Interviewer: The target is a zinc finger CGNR domain-containing protein from Streptomyces fagopyri.

Target sequence: MLGFLNTRANAAGDPEVFASPDGFADWARGENLPTAGTVVTESDAVAARELRDALVTVLLAHADDRTLSDEEVADAEARLVQASVRYPLISLISTRGARLTGASTGTPGILGTVVAAVTQLALHDDWARLKACCNPPCHTAFVDRTRNRAARYCSPACNSQVSMRALRERRRNPPA

Starting minibinder: SEFDEEVEEALKDLLEQAIDMDWDPEETIEQIKKIFRATGADIRDFAPFLLEELKDHPKYLAAVRKMFQ

Predicted starting complex, target first:
């Protein structure tokens, strides 16, 4: 799950993993998702980025990102509803339990596996602990393990970057 | 001073989150050093504050003690 969410280009110099069809195919292969015989297109890479970015917006809302508008959150949620139609799920029920997976083949099946994983996480009480880093150059997805559930940054580096910006600004514009 | 209190607040926030998130102690201390470099504050003036904040957290305390060597 985090491997899908953390595919964006970032300020650390990591490239956009879903920049091209080959990038999406390589990612899916590295996740052991079925790609054999599948021709991945530019529209598949766009679909992957759109699903990922909608999820990252929800994760920023979990972190109480102050730059998000209600409209941006509502738009992301609407995109996730549309993703559930485009990437349908099937439940596999046995004597041992059940699991969700993508119902389709090809790219809709691959993205359906992501939707299934998100759905299972979202049904648990700890869904709100899955967040995206509120440092704007970052947006790395992470799990908030704090007792007060108020973590906003994925790392010490991102926390200190925000603090240093605030402290430097106060030196330039001291309150008296 | 008011600025010194703001530096202490930033350090406390970073350390509390590092402890709760179980962030790597060496990486956390490196970010403390960056705060001091960026602000120009003297890290030795804050040694008693850091040691008190970390008195019950031995892995972070050990990393801070190395910083003063």
């Amino acid at each position: 799950m985090l491997g899908f969410l953390n595919t964006r280009a970032n300020a650390a110099g990591d490239p956009e993993v879903f920049a091209s069809p080959d990038g999406f195919a390589d990612w899916a292969r590295g996740e052991n998702l079925p790609t054999a015989g599948t021709v991945v297109t530019e529209s598949d890479a766009v679909a992957a980025r759109e699903l990922r970015d909608a999820l990252v917006t929800v994760l920023l809302a979990h972190a109480d990102d102050r730059t998000l508008s209600d409209e941006e959150v509502a738009d992301a949620e609407a995109r996730l509803v549309q993703a559930s139609v485009r990437y349908p799920l099937i439940s596999l029920i046995s004597t041992r339990g059940a699991r969700l997976t993508g119902a389709s083949t090809g790219t809709p099946g691959i993205l359906g596996t992501v939707v299934a994983a998100v759905t299972q996480l979202a049904l648990h009480d700890d869904w709100a602990r899955l967040k995206a880093c509120c440092n704007p150059p970052c947006h790395t997805a992470f799990v908030d393990r704090t007792r007060n559930r108020a973590a906003r940054y994925c790392s010490p580096a991102c926390n200190s970057q925000v603090s240093m910006r605030a402290l430097r600004e106060r030196r330039r514009n001291p309150p008296a | 001073s008011e600025f010194d209190e703001e530096v202490e607040e930033a350090l406390k926030d970073l350390l509390e989150q590092a402890i709760d998130m179980d962030w790597d102690p060496e990486e956390t201390i490196e970010q403390i050093k960056k705060i001091f470099r960026a602000t120009g504050a003297d890290i030795r003036d804050f040694a008693p504050f850091l040691l008190e904040e970390l008195k019950d957290h031995p892995k972070y305390l050990a990393a801070v003690r190395k910083m003063f060597q």

Designer: Every structure and binding outcome here is a prediction from modeling, not a measurement.

Interviewer: The first variant makes Gln17Asp and Trp23Thr in the binder. Gln17 hydrogen-bonds to target Asn159, while Trp23 covers target Cys154, Ser155, Pro156 and Asn159 and bonds to the Cys154 backbone. What happens?

Designer: The pair is predicted to impair binding severely, and no reliable complex emerges. Threonine probably cannot replace the broad ring, and aspartate cannot donate a hydrogen bond as an amide does.

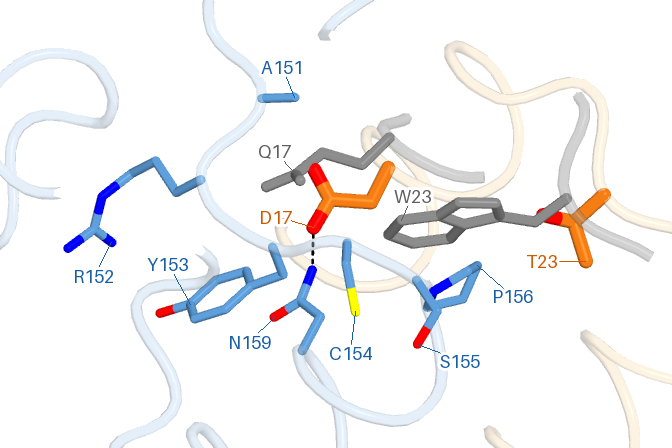
Trp23Thr and Gln17Asp near target Cys154, Pro156 and Asn159, with old side chains gray, new ones orange and target residues blue. Here and below, any dashes link polar atoms that lie close in one sampled model; the text goes by what most predictions agree on, which may be fewer bonds.

Interviewer: What about Phe3Gln with Glu27Ile? Phe3 rests against target Arg171, and Glu27 against target Pro156.

Designer: This ranks far lower than the baseline, still the starting design, and its placement is uncertain. Losing a flat ring against arginine may matter, though either mutation could be responsible.

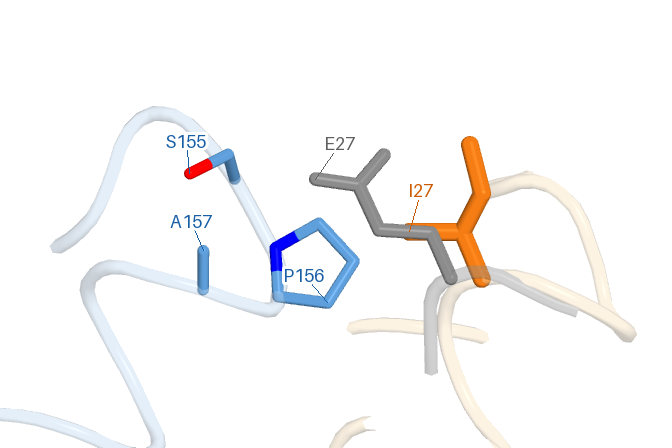
Glu27Ile beside target Ser155, Pro156 and Ala157.

Interviewer: Gln17Ile changes the partner of target Asn159, and Lys34Glu changes a residue grazing target Met164. How do they fare?

Designer: They are computed to be strongly unfavorable, with no dependable binding mode. Isoleucine cannot hydrogen-bond through its side chain, and the charge reversal at 34 may add to the cost.

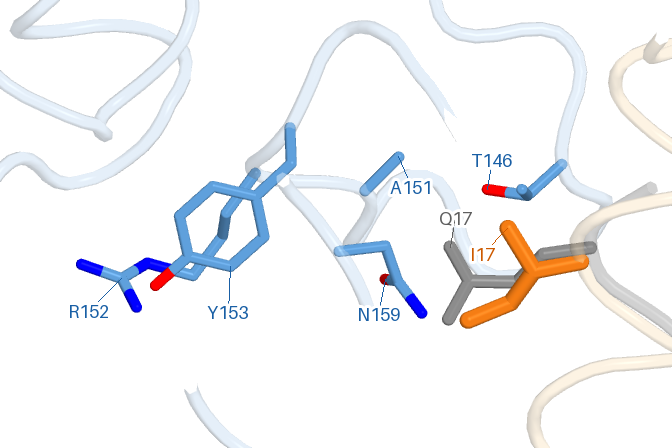
Gln17Ile near target Ala151, Tyr153 and Asn159.

Interviewer: And Glu2Tyr with Ala10Lys? Glu2 only brushes target Pro175, as Ala10 does target Ser163 and Leu167.

Designer: This is predicted to improve binding and becomes the baseline. Tyr2 lies against Pro175, Lys10 reaches Ser163 and Leu167, and the binder's Phe3 and Val7 also gain contact with Leu167. An aromatic ring suits proline and lysine's hydrocarbon stem suits leucine, so both plausibly fill gaps, though their contributions cannot be separated.

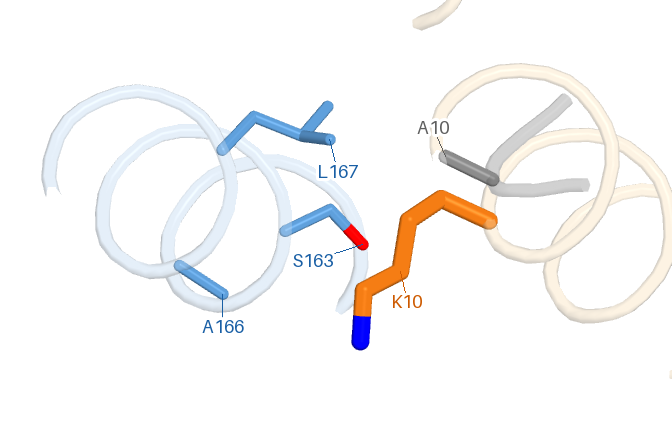
Ala10Lys beside target Ser163, Ala166 and Leu167.

Interviewer: Take Trp23Asn and Thr39Glu. Trp23 spans target Cys154 to Pro156 and Asn159. Thr39 touches target Leu167 and makes a backbone hydrogen bond to target Arg171.

Designer: These are predicted to be very damaging, and the model finds no convincing fit. A small polar residue at 23 again removes the ring, while glutamate may sit poorly next to leucine.

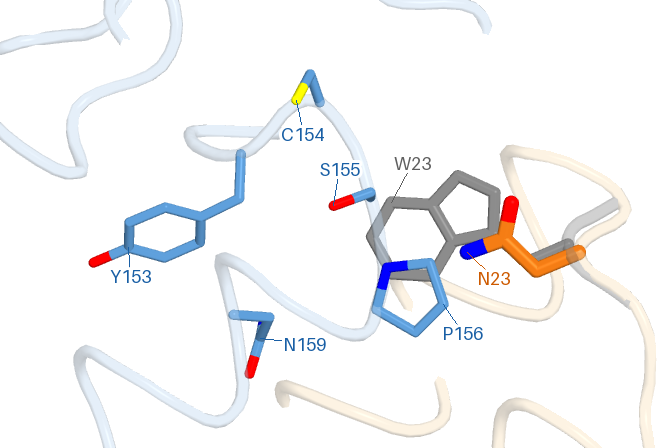
Trp23Asn, overlaid on the baseline's pose, near target Cys154, Pro156 and Asn159.

Interviewer: What if Trp23Tyr changes that same residue, alongside Gln31Met? Gln31 contacts target Pro156, Ala157 and Ser160, hydrogen-bonding to the serine.

Designer: The pair is predicted to be tolerated, ranking about level, so the baseline stays. Tyr23 keeps only Pro156, and Met31 keeps Pro156 and Ser160 without the hydrogen bond. The binder's Met21 loses target Phe142, Asp144 and Arg145, but its Phe3, Glu6 and Leu14 gain target Arg170, Leu167 and Ser160, respectively. Those gains may offset the losses, with a ring at 23 and a flexible chain at 31 preserving enough of the fit.

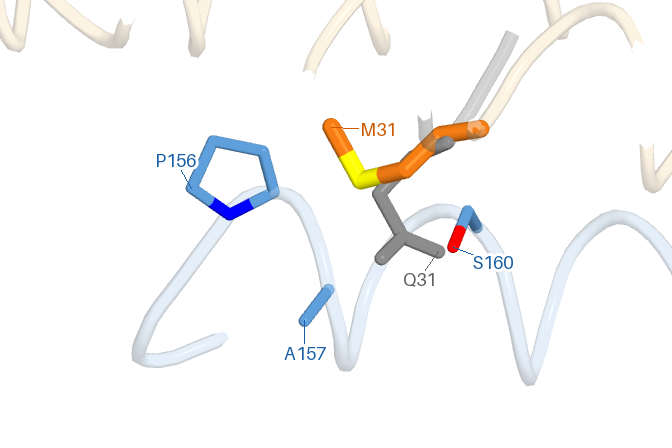
Gln31Met beside target Pro156, Ala157 and Ser160.

Interviewer: Gln31Phe alters that partner of target Ser160 too, now with Asp20Glu. Asp20 touches target Thr146 and forms a salt bridge with target Arg147. The result?

Designer: It ranks far lower, with no trustworthy pose. Since the methionine variant manages without the hydrogen bond, I suspect phenylalanine's rigid bulk, although it isn't tested alone.

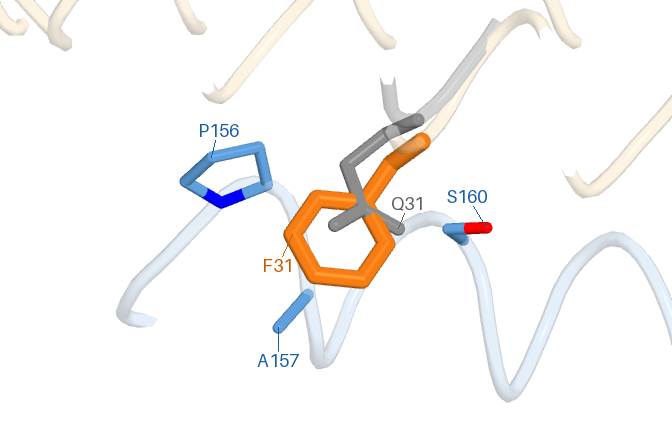
Gln31Phe beside target Pro156, Ala157 and Ser160.

Interviewer: Suppose Asp20Glu, next to target Thr146 and Arg147, comes with Glu6Pro. Glu6 lies against target Arg170 and forms a salt bridge with it.

Designer: That is computed to be highly unfavorable, and the binder has no clear placement. Proline removes the charge and tends to disrupt helices, making it the likelier cause within the binder's first helix.

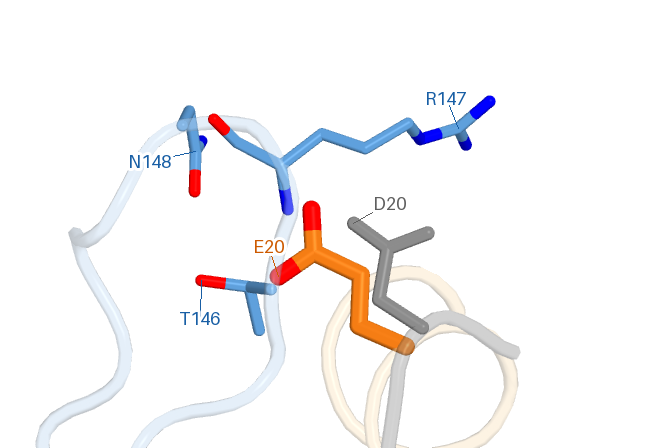
Asp20Glu, overlaid on the baseline's pose, near target Thr146, Arg147 and Asn148.

Interviewer: How about Leu14Glu with Glu27Gln? Both original residues touch target Pro156, and Leu14 also meets target Asn159.

Designer: They are predicted to impair binding sharply, leaving the complex unresolved. Glutamine keeps glutamate's shape, so the more probable problem is a charge where leucine provides nonpolar contact.

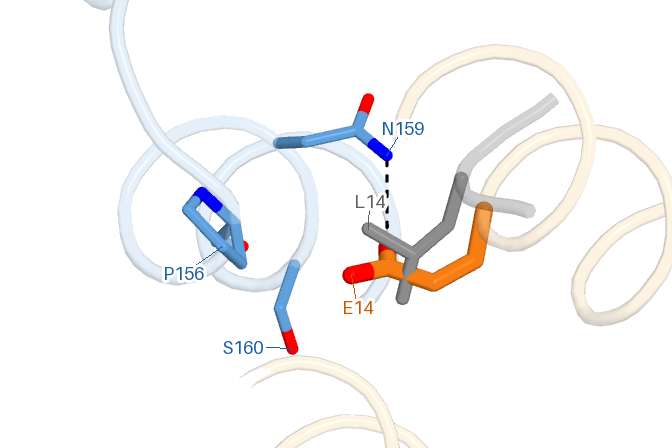
Leu14Glu near target Pro156, Asn159 and Ser160.

Interviewer: Now Gln17Arg and Gln31Asp. In this baseline Gln17 just skims target Ala151, Arg152, Tyr153 and Asn159, while Gln31 sits on target Pro156, Ala157 and Ser160.

Designer: The variant ranks much lower and yields no credible arrangement. Arginine may be too large, or repelled by Arg152, and aspartate puts a short, charged group where longer neutral chains fit.

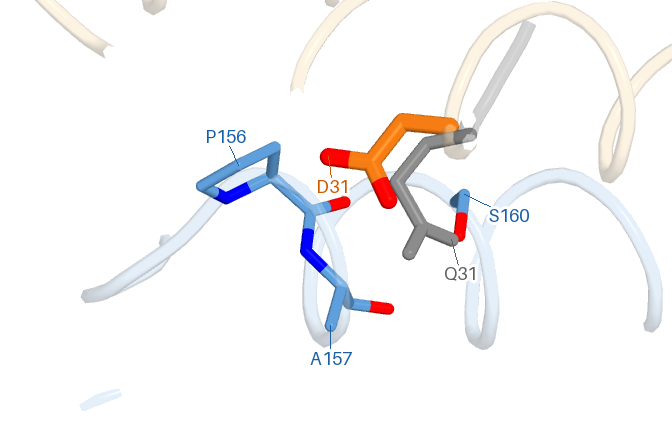
Gln31Asp, overlaid on the baseline's pose, beside target Pro156, Ala157 and Ser160.

Interviewer: What do Phe3Leu and Ile35Val do? Phe3 contacts target Leu167 and Arg171, and Ile35 contacts target Ser160 and Met164.

Designer: They are predicted to be heavily damaging. Leu3 holds no consistent contact, and Val35 keeps only Ser160. The binder's Tyr2, Glu6 and Val7 lose target Pro175, Arg170 and Leu167, respectively, although its Ala38 gains a backbone bond to Arg171. Both replacements are still hydrophobic, so size and shape seem to matter here.

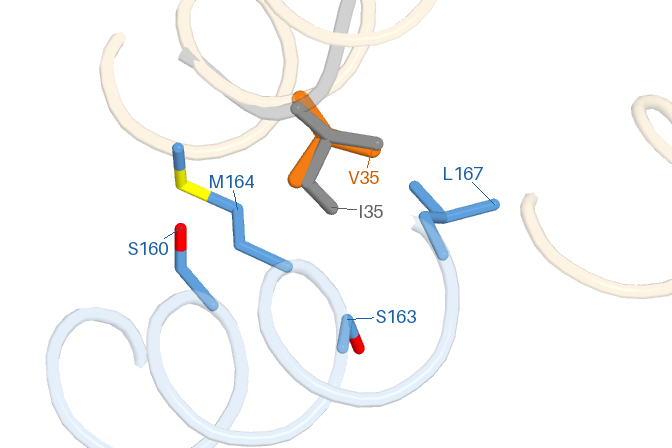
Ile35Val near target Ser160, Met164 and Leu167.

Interviewer: And Gln17Asn with Asp20Glu? Gln17 lightly touches target Asn159 and the Ala151 to Tyr153 stretch, and Asp20 meets target Thr146 and Arg147.

Designer: This is predicted to be advantageous, and both mutations enter the baseline. Asn17 hydrogen-bonds to Asn159, while Glu20 keeps Thr146 without the salt bridge. The binder's Met21 trades target Asp144 and Arg145 for Ala151, and its Trp23 gains Tyr153. The shorter amide may be better placed, though neither mutation is isolated. It also suggests that Asp20Glu's earlier partners drove those predicted losses.

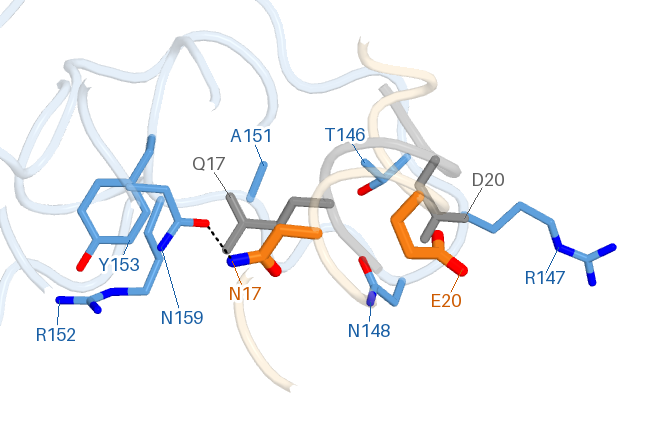
Asp20Glu and Gln17Asn near target Thr146, Arg147, Tyr153 and Asn159.

Interviewer: Consider Lys10Glu and Leu14Lys. Lys10 lies along target Ser163 and Leu167, and Leu14 against target Pro156 and Asn159.

Designer: The combination ranks far lower, without a reliable pose. Variants with either charge at 14 now fare badly, which suggests a nonpolar site. Glutamate at 10 also offers a shorter stem to Leu167.

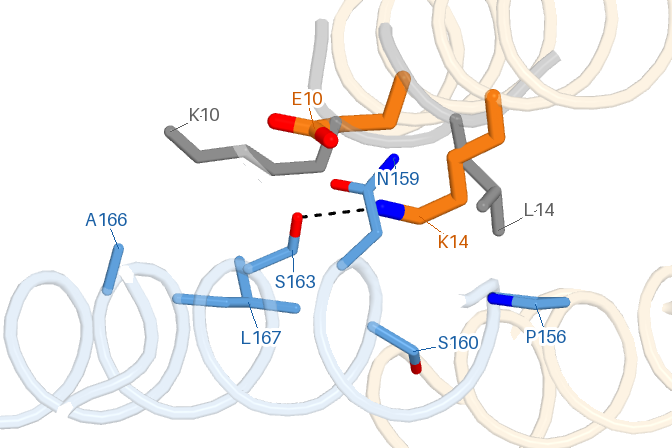
Leu14Lys and Lys10Glu near target Pro156, Asn159, Ser163 and Leu167.

Interviewer: What about Glu6Ile with Lys34Met? Glu6 rests on target Arg170, and Lys34 now rests on target Met164.

Designer: They are computed to be strongly unfavorable, and the binding mode is uncertain. Removing an acid beside arginine may hurt, but the contacts don't readily explain so large a drop.

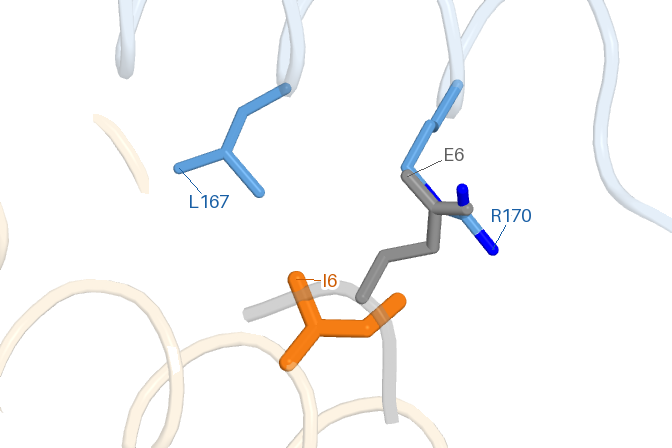
Glu6Ile near target Leu167 and Arg170.

Interviewer: Glu20Asp restores the original residue beside target Thr146. It comes with Ala38Gln, where alanine touches target Met164 and bonds through its backbone to target Arg171. What is predicted?

Designer: The pair is predicted to impair binding greatly. Asp20 keeps Thr146, and Gln38 keeps Met164 but loses the backbone bond. The binder's Met21 regains target Asp144 and its Trp23 bonds to the target Cys154 backbone, yet its Phe3, Val7 and Thr39 all leave target Leu167. Since aspartate fits in earlier baselines, I suspect the larger glutamine pries this end away.

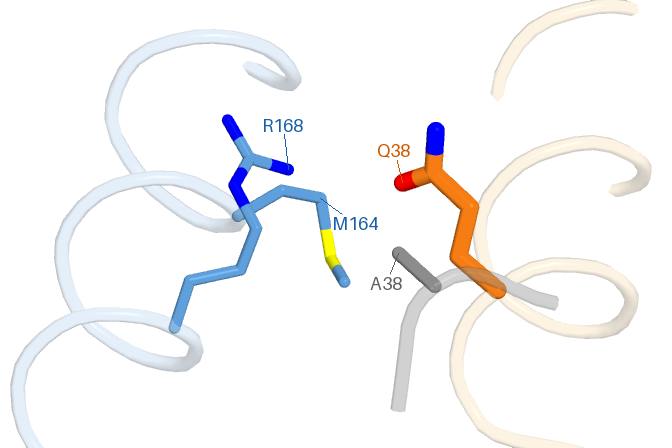
Ala38Gln near target Met164 and Arg168.

Interviewer: Which design ranks highest overall?

Designer: The one carrying Glu2Tyr, Ala10Lys, Gln17Asn and Asp20Glu. It ranks far higher than the start, with a confidently predicted interface.

Its sequence is: SYFDEEVEEKLKDLLENAIEMDWDPEETIEQIKKIFRATGADIRDFAPFLLEELKDHPKYLAAVRKMFQ

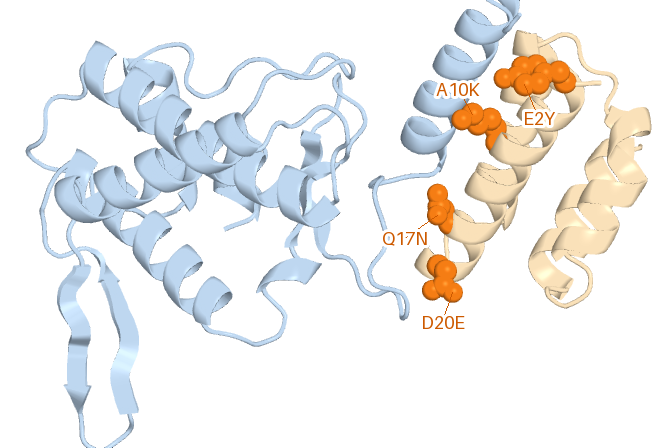
The whole final complex, with the target pale blue, the binder pale orange and side chains that differ from the start as orange spheres.

Interviewer: So what does this target want from a binder?

Designer: The predictions favor close coverage of the target helix running from Pro156 to Arg171. Around target Pro156 and Asn159, they favor nonpolar leucine at binder position 14, a short neutral amide at 17, an aromatic ring at 23 and a flexible neutral chain at 31. Binder Glu20 and Met21 cover the neighboring loop at target Thr146.

Toward target Met164 and Leu167, they favor binder Phe3, Val7, a long-stemmed Lys10, Ile35, a small Ala38 and Thr39, with Glu6 beside target Arg170 and Tyr2 against target Pro175.

They disfavor charges at binder positions 14, 17 and 31, small polar residues at 23, smaller side chains at 3 and 35, extra bulk at 31 and 38, and proline within the first helix. Because every variant pairs mutations, each of these preferences remains an inference.